# Antibody Fv design against a Sphingopyxis DUF3088 domain-containing protein

Target, the DUF3088 domain-containing protein (residues unprefixed): MCMQPMLYLLKPADEDPPVVCPESALVEGLLVYYPAILDAVGVKRIGFARPRPDLVAALGEAYQGAPVLHFPKGAETPADAEATPEGERFLAGPDAIASYFASLGLAGRLAS

Starting Fv (heavy chain H: and light chain L:, each numbered sequentially): VH: EVQLQQSGPELVRPGASMKISCKASGYIFIFYGMNWVKQSHGKNLEWIGLIYPFNGDTSYNQKFKGKATLTVDKSSSTAYMELLSLTSEDSAVYYCARDKGGDWDFPRLYYWGQGTTLTVSS VL: QAVVTQESALTTSPGETVTLTCRSSTGAVTTFNGANWVQEKPDHLFTGLIGGTTNRVPGVPARFSGSLIGDKAALTITGAQTEDEAIYFCALYIDEQLVFGGGTKLTVL

Here is the predicted structure of the unmutated complex.
Amino acid sequence: MCMQPMLYLLKPADEDPPVVCPESALVEGLLVYYPAILDAVGVKRIGFARPRPDLVAALGEAYQGAPVLHFPKGAETPADAEATPEGERFLAGPDAIASYFASLGLAGRLAS
Amino acid sequence: EVQLQQSGPELVRPGASMKISCKASGYIFIFYGMNWVKQSHGKNLEWIGLIYPFNGDTSYNQKFKGKATLTVDKSSSTAYMELLSLTSEDSAVYYCARDKGGDWDFPRLYYWGQGTTLTVSS
Amino acid sequence: QAVVTQESALTTSPGETVTLTCRSSTGAVTTFNGANWVQEKPDHLFTGLIGGTTNRVPGVPARFSGSLIGDKAALTITGAQTEDEAIYFCALYIDEQLVFGGGTKLTVL
């Protein structure tokens, strides 16, 4: 049984006025357009402010950027996936994440 | 094939201002930060700053605050650096270097422009 | 004011393994410093090699690897080639600033 990749997205910051991560919002929009993505990845919606405990647990204290797609150990990853020094593999940012979903036939490409 | 094409070499007089361009292609411009780097004496590198094209946010090396201004033109996928009140100490080669996109933790200087030589002479 | 220190010059031979190091005046280099390694060849040709301490830039030959060794960031070239003769800079993220080392001139004889 293979574990799924985990997609981490930022919730809007609880500020006045509220602050939204535009890159996380873009990926949220892909999930709305292409709900089949949710069959291929898990999703965690995490707090905007650092520290981000779920990312620290997954990728370590130096890797708390979002949106990020974290691959399970041993999974095949795309060539542009990054790795932490401890060997955790991930895609960072909406461009890389969207391109990955498109490569799987799960979403359209982002307009350039 | 990420490409960063910088404007050509410049010869300027002391006290003038100068704007260097860095035209990006091969990726979605607004999702990647752009770093600027100064190379003096053919070797020493100094980070000038970073601009994020999506919203125009900037971060500067304190040494270059008041000297450099970073801007972008999203419609042409071009980053700019303006250098003010030029002196001979500003004579150097200047580079743009693309950062990684997203909510970044640290810079990733994967792709570099070809450099722009600036000569400030009296 | 942080200072990043590299060997000024190293000499190796084709086929040999060579390791370049990158030290911070502020303390041990860790993953928080996100070490970058860049190669400069004539005529001012810069190529990114490694970012985030260990991540090889797509298209960079596999003989280049990045790591942490003791308190330093390291670039290892396993099986050096004559075309690897170049100047190698490291850059460390320290106190929200990117700080470059002075560069290591690698000679391959």

All structures and binding outcomes here are computed predictions, not measurements.

Trial 1. H:D105V and L:N55Q are tried together. H:D105 forms a salt bridge with R50 and hydrogen-bonds to the Q64 and G65 backbone, while L:N55 touches E82 and bonds to the A83 backbone. The pair scores far below the start, which remains the working design. The variant cannot be placed reliably. Valine's inability to make aspartate's polar bonds is a plausible cause, but either swap could be responsible.

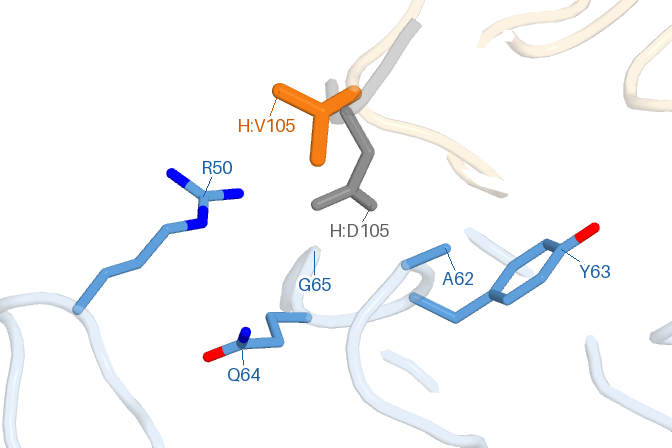
H:D105V overlaid on the earlier pose, with the old side chain gray, the new one orange, and target R50, A62, Y63, Q64 and G65 blue. These views use one predicted model apiece and draw its polar contacts as dashes; the description keeps to bonds found in a majority of the models.

Trial 2. H:F106N replaces a ring that rests against Y63. This variant scores far below the working design. No dependable model of the complex emerges, though a small polar amide is probably a poor substitute for hydrophobic contact with the tyrosine.

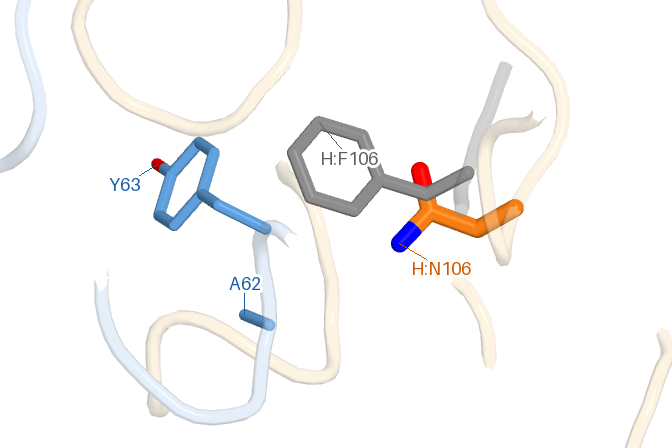
H:F106N beside target A62 and Y63.

Trial 3. H:G102S adds a side chain where glycine only grazes E23 and G93. It scores above the working design and is carried forward. Serine itself just brushes E23, but H:K100 now bonds to the A92 backbone, the H:D103 backbone bonds to R50, and H:W104 meets A66, while H:Y52 loses its packing against E23. Serine may help indirectly, by restricting a flexible CDR-H3 loop.

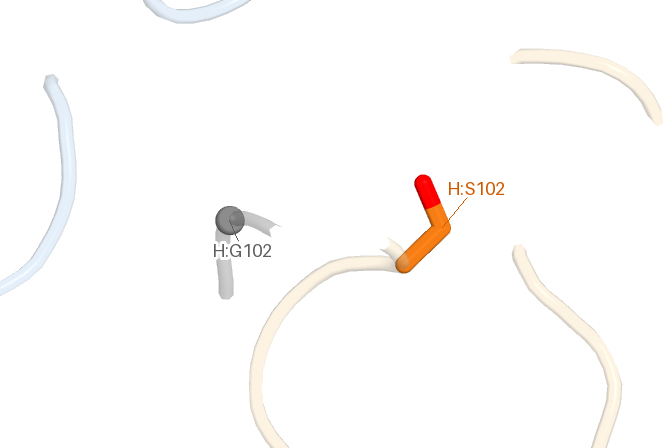
H:G102S with the old binder overlaid on the new pose and no target residue near enough to draw.

Trial 4. L:T31M changes a threonine lying against P85. The result scores far below the working design. Methionine keeps P85 and reaches Y63, but H:F106 loses Y63, H:D105 loses A62, and H:W104 trades A66 for F90. The longer side chain seems to intrude on space that CDR-H3 uses.

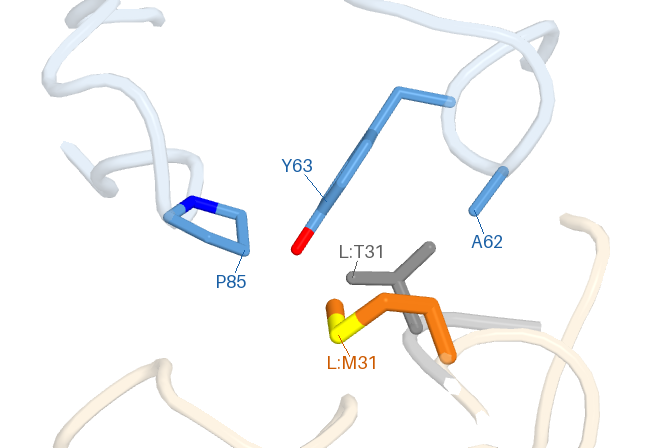
L:T31M with target A62, Y63 and P85.

Trial 5. H:D103E lengthens an aspartate that forms salt bridges with R50 and R52 and bonds to the A66 backbone. It scores far below the working design. Glutamate retains R52 but loses R50 and A66. Since the charge is unchanged, the extra methylene probably carries the carboxylate out of position.

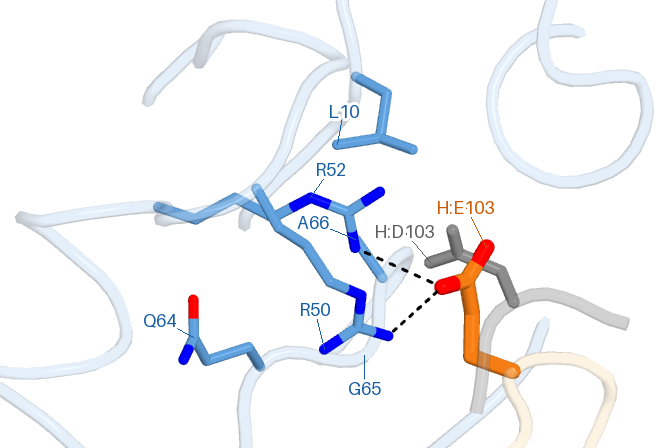
H:D103E among target residues including R50, R52 and A66.

Trial 6. H:I28R comes with H:W104Q. The isoleucine touches D95 and L110, and the tryptophan covers G65, A66, A92 and G93. Scoring above the working design, the pair is carried forward alongside H:G102S. Arginine keeps isoleucine's contacts and adds a salt bridge to D95 and a hydrogen bond to the L110 backbone. Glutamine touches only G65. H:F31 gains D95 and L110, the H:S102 backbone bonds to E23, and H:K100 leaves A92. The benefit could come from the new charge pair, the removal of a bulky ring, or both.

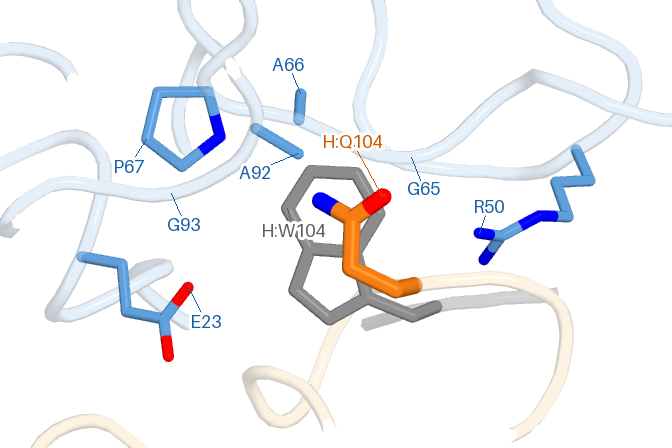
H:W104Q near target residues including G65, A66, A92 and G93.

Trial 7. H:D105E and L:F32L alter the aspartate that links R50 to the Q64 and G65 backbone, and the ring lying on E61 and A62. Together they score below the working design. Glutamate keeps the salt bridge but not the backbone bonds, leucine keeps the ring's partners, and H:F106 loses Y63. The missing bonds suggest that aspartate's length matters, although leucine may share the cost.

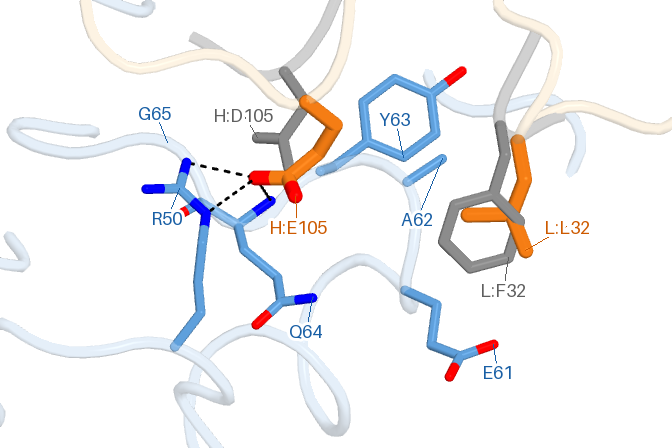
H:D105E and L:F32L with target R50 and E61 through G65.

Trial 8. H:F106L puts leucine in place of the ring against Y63. It scores level with the working design and is not adopted. Leucine still contacts Y63, though H:D105 loses some packing and H:S102 its bond to E23. Set beside the asparagine result, this suggests that hydrophobic bulk matters here more than aromaticity.

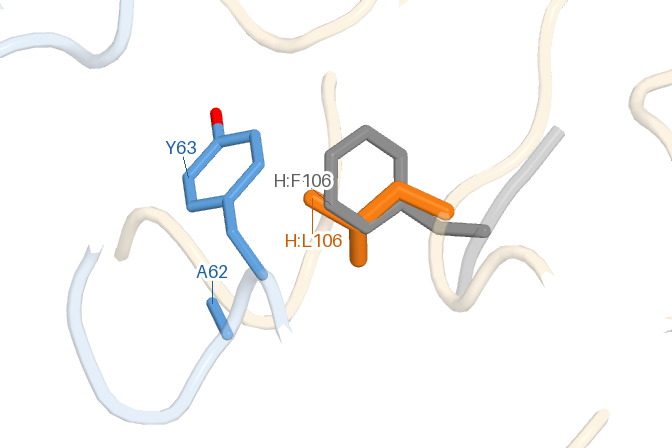
H:F106L beside target A62 and Y63.

Trial 9. H:Y32H changes a tyrosine that touches and hydrogen-bonds to D95, while L:F32S changes the ring on E61 and A62. This combination scores far below the working design. Histidine only skims D95, serine only skims A62, and H:F31 shifts from D95 and L110 toward P22 and E23. Both patches appear to loosen, so the loss cannot be assigned to one swap.

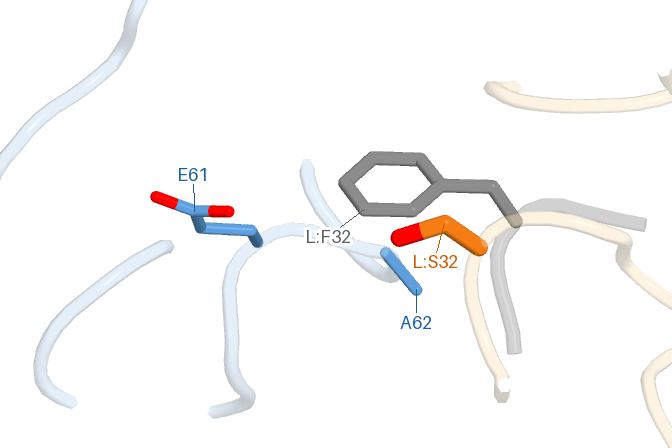
L:F32S with target E61 and A62.

Trial 10. L:F32G alone removes the side chain covering E61 and A62. It scores far below the working design. Glycine hardly reaches A62, and across the interface H:R28 and H:F31 lose packing against D95. A large side chain here probably helps seat the whole Fv, which would also fit the serine result.

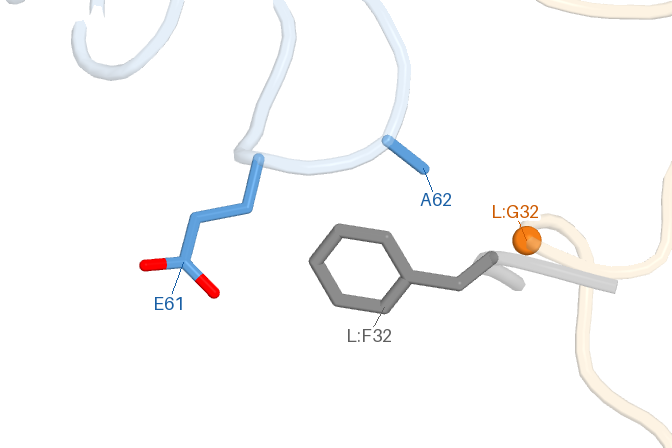
L:F32G with target E61 and A62.

Trial 11. H:R28I reverts the arginine bonded to D95 and L110, and H:Q104Y replaces the glutamine touching G65. The pair scores about even with the working design, which stays unchanged. Isoleucine keeps the packing without the polar bonds. Tyrosine contacts G65, A66 and A92 and hydrogen-bonds to the backbone of A66, P67 and G93. Gains at one site may offset losses at the other, but neither swap is tested alone.

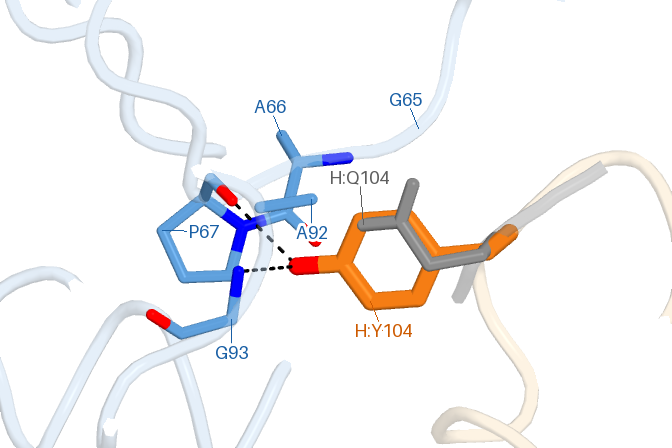
H:Q104Y with target G65, A66, P67, A92 and G93.

Trial 12. H:D103E is combined with L:F32Y. The aspartate engages R50, R52 and A66, and the phenylalanine lies on E61 and A62. The variant scores below the working design. Glutamate gives up those partners and touches C21, whereas tyrosine keeps the ring's contacts and adds a hydrogen bond to E61. Given trial 5, glutamate is the likely liability. Tyrosine may soften the loss, but the working design has also changed since then.

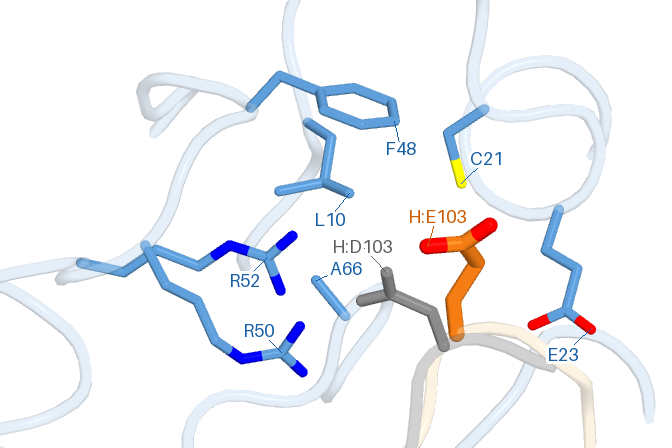
H:D103E among target residues including C21, R50, R52 and A66.

Trial 13. H:D105H replaces the aspartate held by R50 and the Q64 and G65 backbone. On its own, this swap scores far below the working design. Histidine retains only contact with A62. As the valine and glutamate variants also suggest, this site seems to need a short carboxylate that can reach arginine and backbone at once.

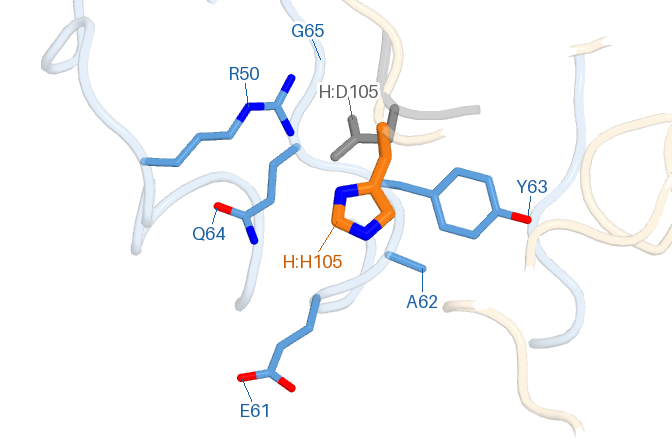
H:D105H with target R50 and E61 through G65.

Trial 14. L:T31E places an acid where threonine meets P85. It scores below the working design. Glutamate touches A62, Y63 and P85 but sits near the similarly charged E86, and H:F31 loses D95 and L110. Repulsion may contribute, though the result with neutral methionine points to length as a shared problem.

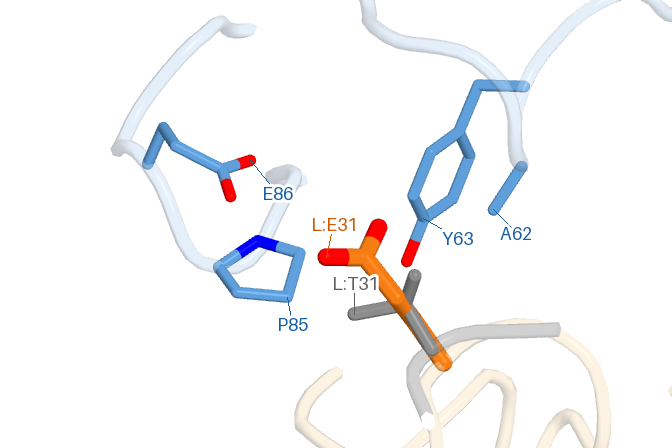
L:T31E with target A62, Y63, P85 and E86.

Trial 15. H:Y110E changes a tyrosine in marginal contact with E82, and L:G52A changes a glycine whose backbone bonds to Y63. The swaps score below the working design. Glutamate finds no lasting partner, while alanine keeps the bond and adds packing against Y63. Other contacts are gained as well, so the contacts do not explain the drop.

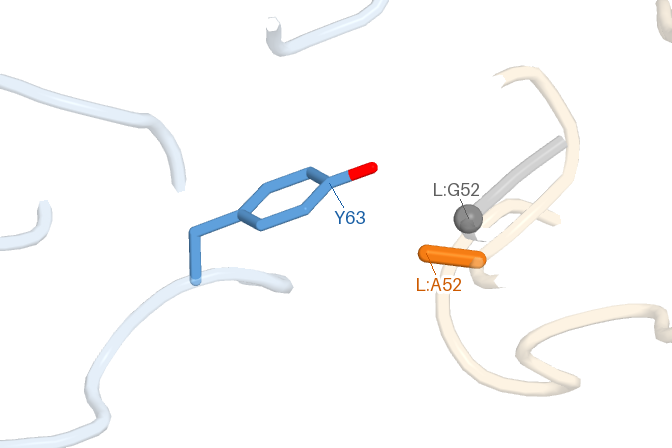
L:G52A beside target Y63.

The best design is that of trial 6, which carries H:I28R, H:G102S and H:W104Q, scores far above the start and has a confidently predicted interface.

Final Fv: VH: EVQLQQSGPELVRPGASMKISCKASGYRFIFYGMNWVKQSHGKNLEWIGLIYPFNGDTSYNQKFKGKATLTVDKSSSTAYMELLSLTSEDSAVYYCARDKGSDQDFPRLYYWGQGTTLTVSS VL: QAVVTQESALTTSPGETVTLTCRSSTGAVTTFNGANWVQEKPDHLFTGLIGGTTNRVPGVPARFSGSLIGDKAALTITGAQTEDEAIYFCALYIDEQLVFGGGTKLTVL

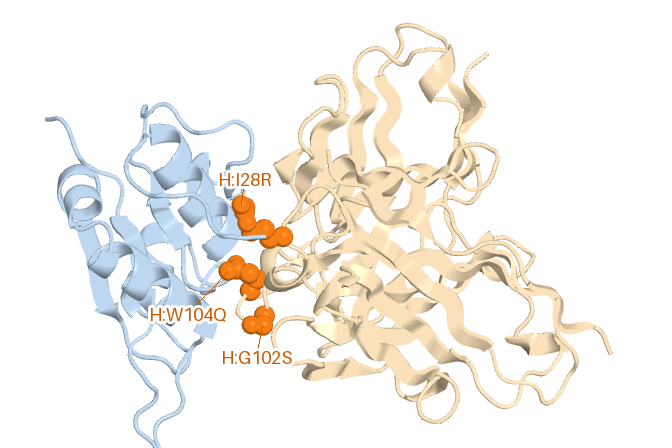
The whole final complex, with the target pale blue, the binder pale orange, and the side chains from H:I28R, H:G102S and H:W104Q as orange spheres.

The predictions favor a CDR-H3 anchored by aspartates: H:D103 against R50 and R52, and H:D105 between R50 and the Q64 and G65 backbone. They prefer serine to glycine at H:102, and a hydrophobic residue, phenylalanine or leucine, at H:106 against Y63. In CDR-H1, H:F31 and H:Y32 cover the patch around D95, though neither is tested alone. Arginine at H:28 with glutamine at H:104 is favored, and isoleucine with tyrosine at those positions does about as well.

On the light chain, the predictions favor a large ring at L:32 over E61 and A62, and a compact threonine at L:31 beside P85. H:R108 and L:N55 meet E82, and L:G52 bonds to Y63, but their individual worth is unresolved. For predicted binding, the changes to avoid are lengthening or replacing the anchoring aspartates, putting a small polar residue at H:106, stripping the side chain from L:32, and placing a long one at L:31.